User: The target is a PAZ domain-containing protein from Caenorhabditis.

Target sequence: MSLRDHLRLYHGNWMRKTDELNNLFYSRPPVTFTVYPEEEEVTGRPGILEEYIWNVRTKDPETGEMIRLTEYFRVKYGYKIKHNDEFPIFLDDNTSVLYPPEVLYVHDLGPHDHEFPNPFTIVV

Starting minibinder: SIEVRMAFLLEDPNSDEPVMVIAQLMPDGTVRITLAQNGESGTYILPLPPEFLEEKGISDEERRRKIRAEIRRMARRLLARVLRAQQ

Predicted structure:
Amino acid sequence: MSLRDHLRLYHGNWMRKTDELNNLFYSRPPVTFTVYPEEEEVTGRPGILEEYIWNVRTKDPETGEMIRLTEYFRVKYGYKIKHNDEFPIFLDDNTSVLYPPEVLYVHDLGPHDHEFPNPFTIVV
Amino acid sequence: SIEVRMAFLLEDPNSDEPVMVIAQLMPDGTVRITLAQNGESGTYILPLPPEFLEEKGISDEERRRKIRAEIRRMARRLLARVLRAQQ
């Protein structure tokens, strides 16, 4: 399940309540994601940046240069971001590296996500 | 209690790179504002005018909306002050 799917399923109109969600995520343990299409793992507390994906830049980790987020995924991975009219995600206050929610796949969800309305709560 | 943590962009008239803002309403009624640009950041603690927490007869949603708007204004004023100090 992507973070985008999760936000829509459990938080509804999530782009209208980013401040509440940011506070919730900040109060919870870090989450581990798989980043598609490269399948690299990243870990951190997610935060939502209130700016559309089509209008932001991200840091290229290999060059250190800022590049349009949509261009980064297109050039580096041949991936066209499907929901560029949504907000990007940053991790652990690192706002220079951004992710579309659709490429972040969550590892730490329990097998009964519908039974735990806060999907970023670690289920033991 | 009202919990607010915001992240948004402000324009810098002297740069093509916007300033990234993270703002948190603290339990003591102050606002922690971090401004980040070009791999550099600064964190500032500013008072929220107390009327935003003390106004009666409004819903929690309306109070949150007013606090969010004030935090954006505070961040714009802070950025303007920081940019002037760099000249």
């Amino acid at each position: 399940m992507s973070l985008r799917d999760h936000l829509r399923l459990y938080h509804g109109n999530w782009m209208r309540k980013t401040d509440e969600l940011n506070n919730l995520f900040y109060s919870r343990p870090p989450v581990t994601f798989t980043v598609y299409p490269e399948e690299e793992e990243v870990t951190g507390r997610p935060g939502i940046l209130e700016e559309y994906i089509w209008n932001v830049r991200t840091k290229d980790p290999e060059t250190g240069e800022m590049i349009r987020l949509t261009e980064y995924f297109r050039v580096k991975y041949g991936y066209k971001i499907k929901h560029n009219d949504e907000f990007p995600i940053f991790l652990d206050d690192n706002t220079s590296v951004l992710y579309p929610p659709e490429v972040l796949y969550v590892h730490d969800l329990g097998p009964h996500d519908h039974e735990f309305p806060n999907p970023f709560t670690i289920v033991v | 209690s009202i919990e607010v943590r915001m992240a948004f962009l402000l324009e810098d008239p002297n740069s093509d790179e916007p300033v990234m803002v993270i703002a948190q309403l603290m339990p003591d009624g102050t606002v922690r504002i971090t401004l980040a640009q070009n791999g550099e950041s600064g964190t500032y603690i500013l008072p929220l005018p107390p009327e935003f927490l003390e106004e009666k007869g409004i819903s929690d949603e309306e109070r949150r909306r007013k606090i969010r708007a004030e935090i954006r204004r505070m961040a714009r004023r802070l950025l303007a002050r920081v940019l002037r100090a760099q000249q």

Structures and binding effects here are computed rather than measured, and may be mistaken.

What does R64A/R68V do? In the binder's second helix, Arg64 forms a salt bridge with target Asp19, and Arg68 with target Asp19 and Glu50.

Model: It is expected to make little difference, so the baseline stays. Ala64 loses contact and Val68 only grazes Asp19, suggesting these bridges are dispensable here.

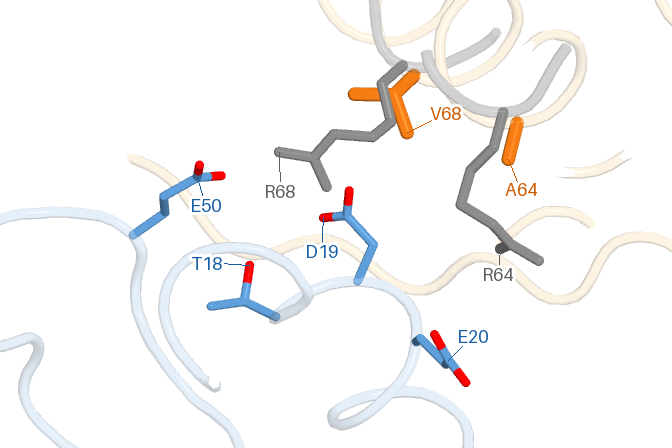
R64A/R68V near target Asp19, Glu20 and Glu50, with old side chains gray, new ones orange and target residues blue. Here and below, any dashes link polar atoms that lie close in one sampled model; some don't hold up in repeat predictions, and the text doesn't count them.

User: And F8I/R64A? Binder Phe8, on the first strand, brushes target Leu49 and Glu50.

Model: This mutant is predicted to impair binding. Ile8 packs against Glu50, but Ala64 touches nothing and binder Glu3 leaves target Asn23. The previous mutant tolerated Ala64, which casts some suspicion on Ile8.

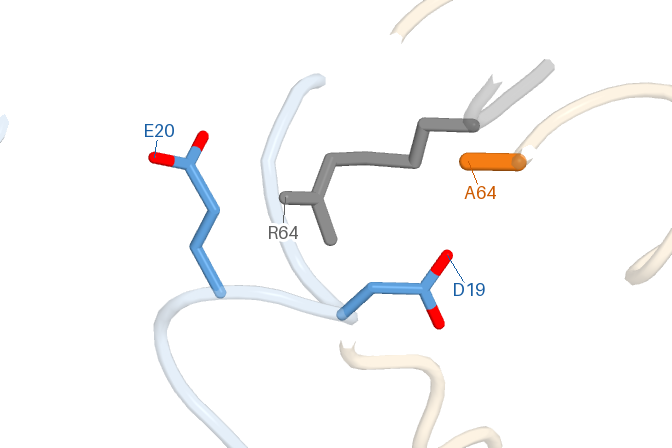
R64A beside target Asp19 and Glu20.

User: What about N38G/R64E? Binder Asn38 sits in a loop without steady target contact.

Model: The pair is computed to be unfavorable. Neither new residue holds the target. Its acidic Asp19 and Glu20 may repel Glu64, though the glycine could also contribute.

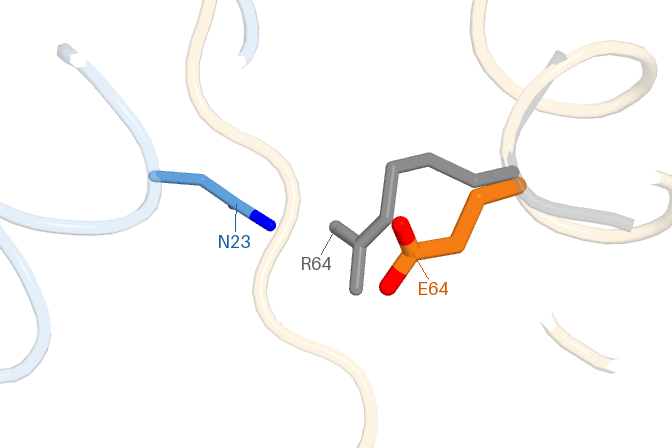
R64E with target Asn23, the old binder overlaid on the new pose.

User: How about I22T/R32P? On the binder's second strand, Ile22 packs against target Phe90, Asp93 and Thr95; on the third, Arg32 grazes target Tyr26.

Model: These edits are expected to hurt. Thr22 only skims Thr95, and Pro32 makes no contact. Lost hydrophobic packing or a proline-distorted strand could be responsible.

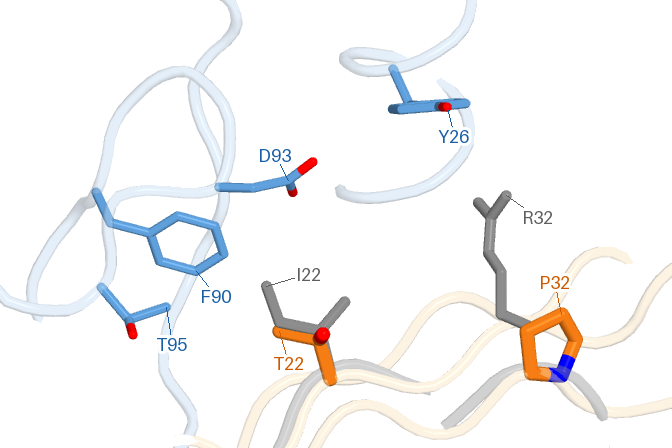
I22T/R32P with target Tyr26, Phe90, Asp93 and Thr95.

User: And A7R/R64E? Ala7, on the binder's first strand, rests against target Leu49 and Phe90 and pairs backbones with Glu50.

Model: Binding is predicted to be severely impaired, and no reliable pose emerges. A long, charged arginine probably suits that hydrophobic site poorly, though Glu64 may share the blame.

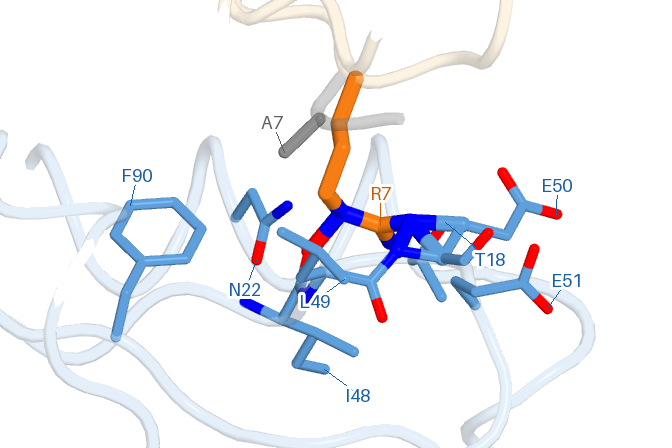
A7R among target Asn22, Leu49, Glu50 and Phe90.

User: What of R5K/A7P? On that same strand, Arg5 hydrogen-bonds through its backbone to target Asn22, packs against Asn23 and Tyr26, and bridges to Asp93.

Model: This is computed to be highly unfavorable, with no dependable placement on the target. Proline lacks a backbone NH and may disrupt pairing with Glu50; the lysine's part is unknown.

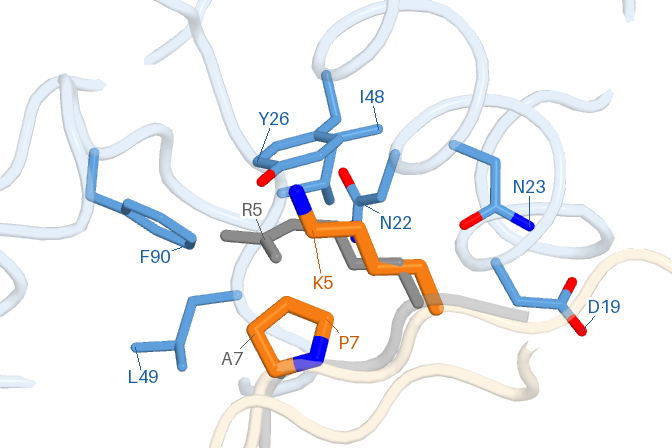
R5K/A7P near target Asn22, Tyr26, Leu49 and Phe90.

User: And L9V/Q24H? The binder's first-strand Leu9 lies against target Leu49 and Glu51, and second-strand Gln24 hydrogen-bonds to target Asn23.

Model: Expect it to hurt considerably. Val9 keeps the same partners, while His24 trades the hydrogen bond for packing against target Tyr26. These modest changes don't explain so large an effect.

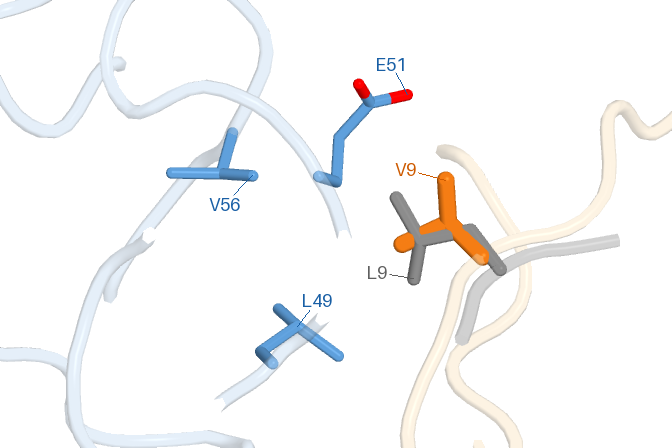
L9V beside target Leu49, Glu51 and Val56.

User: What does A7I/R64Y do? It replaces the alanine by target Leu49 and Phe90 and the arginine bridging to Asp19.

Model: It is predicted to improve binding and becomes the baseline. Ile7 keeps the backbone pairing and extends its packing to target Asn22, Gly47 and Ile48, plausibly filling space that alanine left empty. Tyr64 hydrogen-bonds to Asp19, and binder Glu17 now reaches target Lys59 and Ser96. Neither edit can be credited alone.

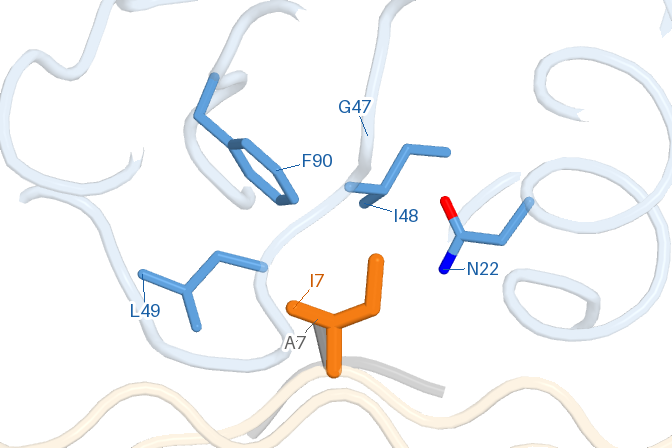
A7I among target Asn22, Gly47, Ile48, Leu49 and Phe90.

User: From there, what about I7K/N38Q? Binder Ile7 has the packing just described, and Asn38 now brushes target Lys59 and Ser96.

Model: The mutant is computed to be strongly unfavorable. The pose shifts, with Lys7 bridging to target Asp92 and giving up Leu49 and the Glu50 pairing, while Gln38 loses contact. The charge may draw the strand away from its site.

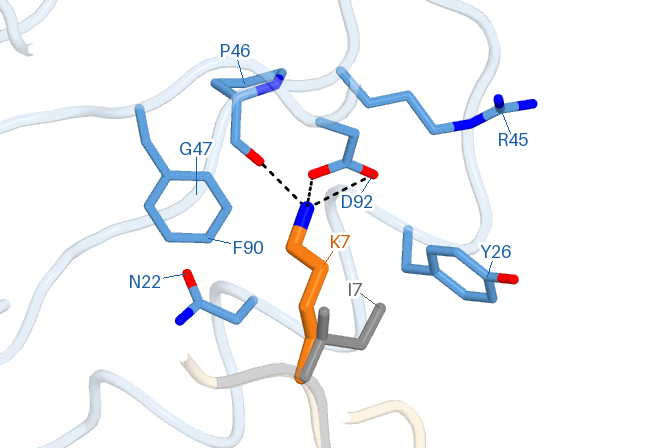
I7K with target Asn22, Tyr26, Phe90 and Asp92, the old binder overlaid on the new pose.

User: And E17T/R68K? The binder's loop residue Glu17 touches target Lys59, Met66 and Ser96, while Arg68 bridges to Asp19 and Glu50.

Model: Together they are expected to hurt. Thr17 loses contact, and Lys68 keeps only Asp19. Threonine is probably too short, and lacks the charge, to pair with Lys59.

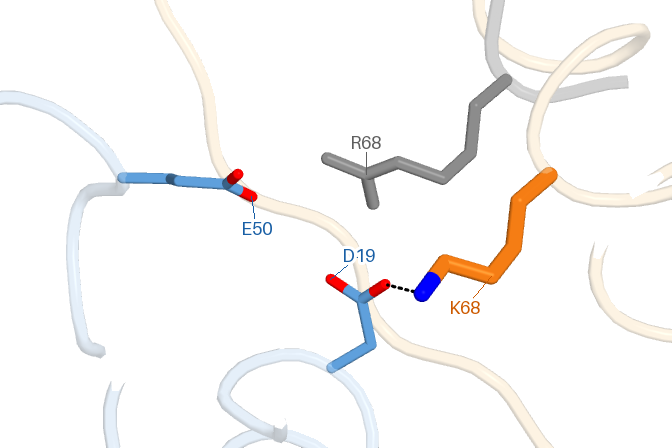
R68K near target Asp19 and Glu50.

User: How about I7A/Q86R? Binder Ile7 spans target Asn22 to Phe90; Gln86, at the end of the second helix, has no steady contact.

Model: Predicted binding is greatly impaired. Ala7 loses Asn22, Gly47 and Ile48, binder Glu17 releases Lys59 and Ser96, and Arg86 stays off the target. Reduced packing may contribute, but the edits aren't separated.

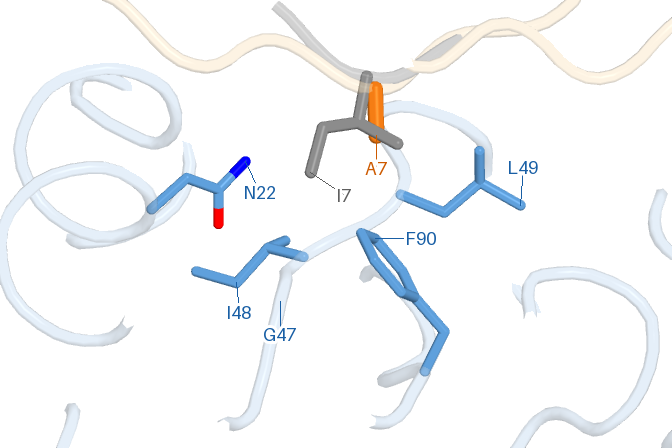
I7A among target Asn22, Gly47, Ile48, Leu49 and Phe90.

User: And R5M/E17S? Binder Arg5 lies along target Asn22, Asn23 and Tyr26, and Glu17 pairs with Lys59.

Model: That combination is computed to be unfavorable. Met5 preserves the packing, whereas Ser17 merely brushes target Met66. Losing Glu17's polar contacts seems the likelier cause.

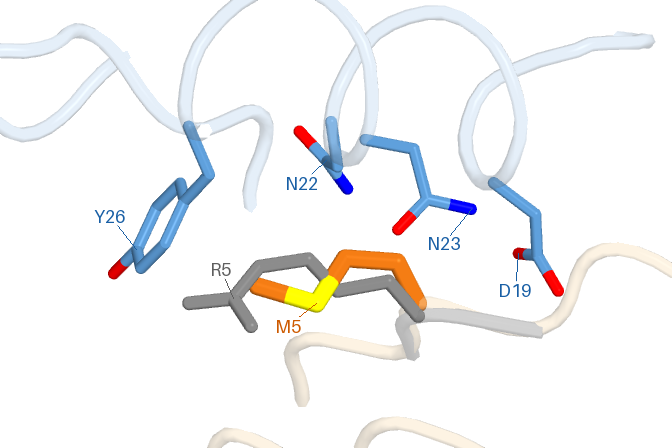
R5M beside target Asp19, Asn22, Asn23 and Tyr26.

User: What about E3V/Y64K? In the binder's opening loop, Glu3 grazes target Asp19, Glu20 and Asn23; Tyr64 hydrogen-bonds to Asp19.

Model: This one is expected to help, and it becomes the baseline. Val3 packs against Asn23, and Lys64 bridges to Asp19 and Glu20. Removing a negative charge and adding a positive one both plausibly suit this acidic patch.

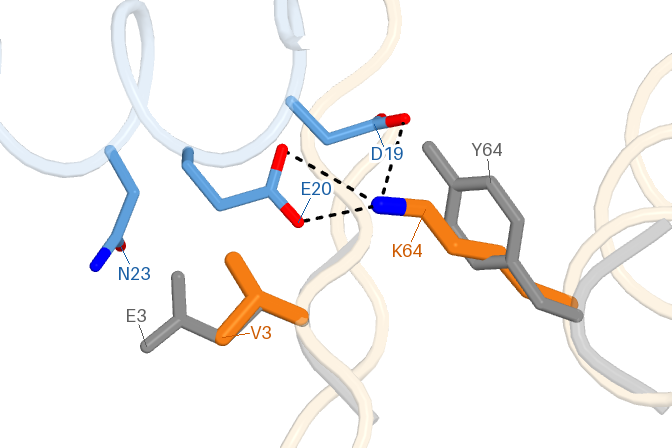
E3V/Y64K near target Asp19, Glu20 and Asn23.

User: And V4A/R32Q? The binder's first-strand Val4 lightly touches target Asp19, as Arg32 does Tyr26.

Model: They are predicted to impair binding. Ala4 meets target Pro119, Gln32 makes no contact, and binder Glu17 loses Lys59 and Ser96. Alanine's weaker strand preference might loosen the sheet.

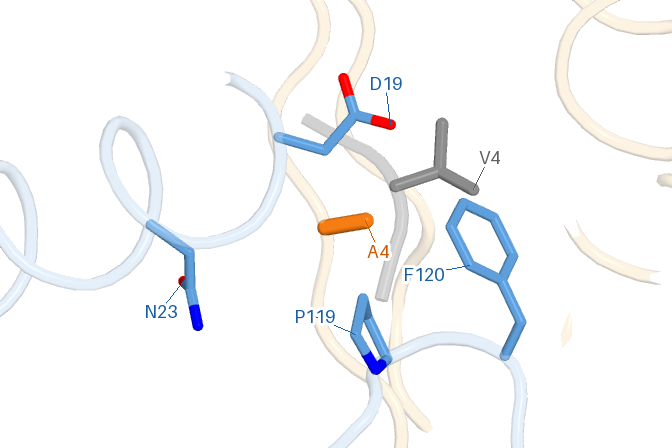
V4A with target Asp19, Asn23, Pro119 and Phe120.

User: What does V3Y/Q24N do? Binder Val3 rests on target Asn23, and Gln24 now only skims Asn23 and Tyr26.

Model: It is computed to be very unfavorable. Tyr3 still packs against Asn23, Asn24 loses contact, and Glu17 again lets go of Lys59 and Ser96. The local contacts leave the size of the effect unexplained.

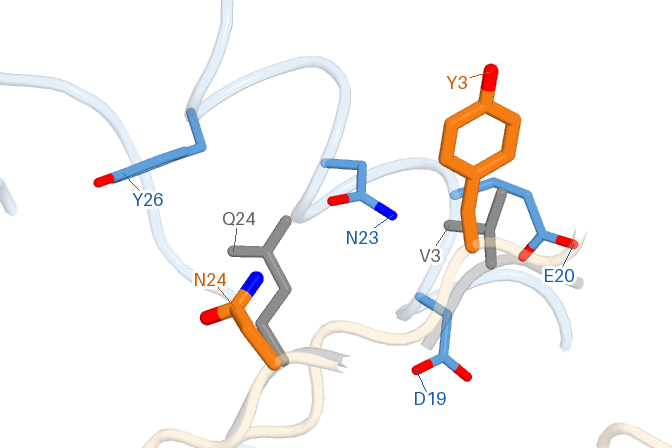
V3Y/Q24N near target Asp19, Glu20, Asn23 and Tyr26.

User: And I7A/N38G? Binder Ile7 still packs between target Asn22 and Phe90, and Asn38 brushes Lys59 and Ser96.

Model: Predicted binding is essentially unchanged, so the baseline stands. Ala7 again loses Asn22, Gly47 and Ile48, but Gly38 keeps its light contacts and Glu17 holds on. Isoleucine's extra packing is apparently not always needed, so it can't by itself explain the I7A/Q86R result.

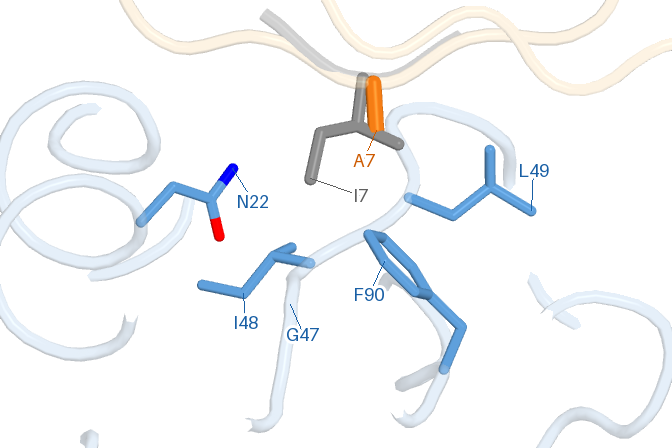
I7A beside target Asn22, Gly47, Ile48, Leu49 and Phe90.

User: How about I7R/E17A? These replace the binder's contacts with target Leu49 and Phe90, and with Lys59, Met66 and Ser96.

Model: The edits are expected to hurt badly, leaving no trustworthy pose. They probably disturb both sites, putting charge against a hydrophobic surface and removing a salt bridge.

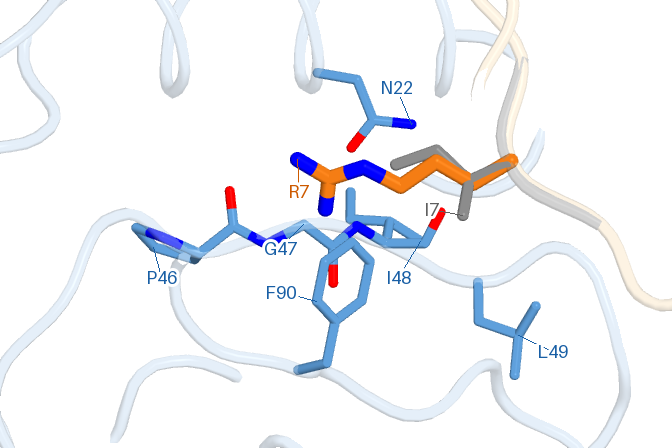
I7R near target Asn22, Leu49 and Phe90, the mutant overlaid on the baseline's pose.

User: Which design comes out best, and what does this target want?

Model: The best carries E3V/A7I/R64K relative to the start. It is predicted to bind far better, with a confidently modelled interface.

Final sequence: SIVVRMIFLLEDPNSDEPVMVIAQLMPDGTVRITLAQNGESGTYILPLPPEFLEEKGISDEERKRKIRAEIRRMARRLLARVLRAQQ

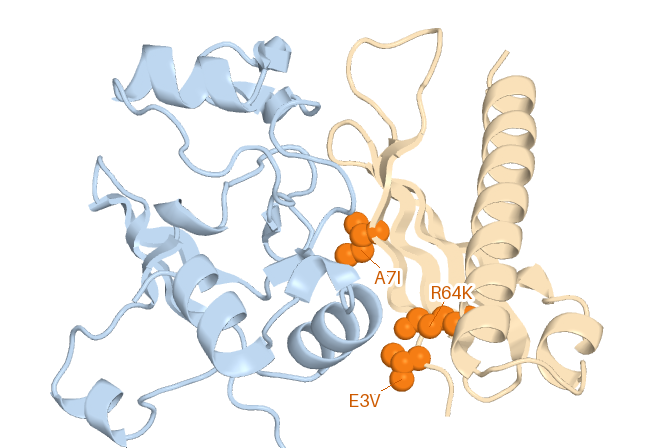
The final complex, with the target pale blue, the binder pale orange and side chains that differ from the start as orange spheres.

The predictions favor a first strand paired with target Glu50, with a nonpolar residue at binder position 7 against Leu49 and Phe90: isoleucine packs most widely, though alanine can suffice. Binder Leu9, Met20 and Ile22 extend that hydrophobic contact, while Val3 and Arg5 lie along the target helix around Asn22 and Asn23.

They also favor glutamate at binder position 17, reaching target Lys59 and Ser96. Positive residues at binder positions 64, 68 and 72 complement target Asp19, Glu20 and Glu50, although those at 64 and 68 could be removed from the starting design at little predicted cost.

Mutants with arginine, lysine or proline at binder position 7, glutamate at 64, a shorter residue at 17 or a replacement for Gln24 all fare worse in the predictions. These are best avoided, bearing in mind that each came with a second edit.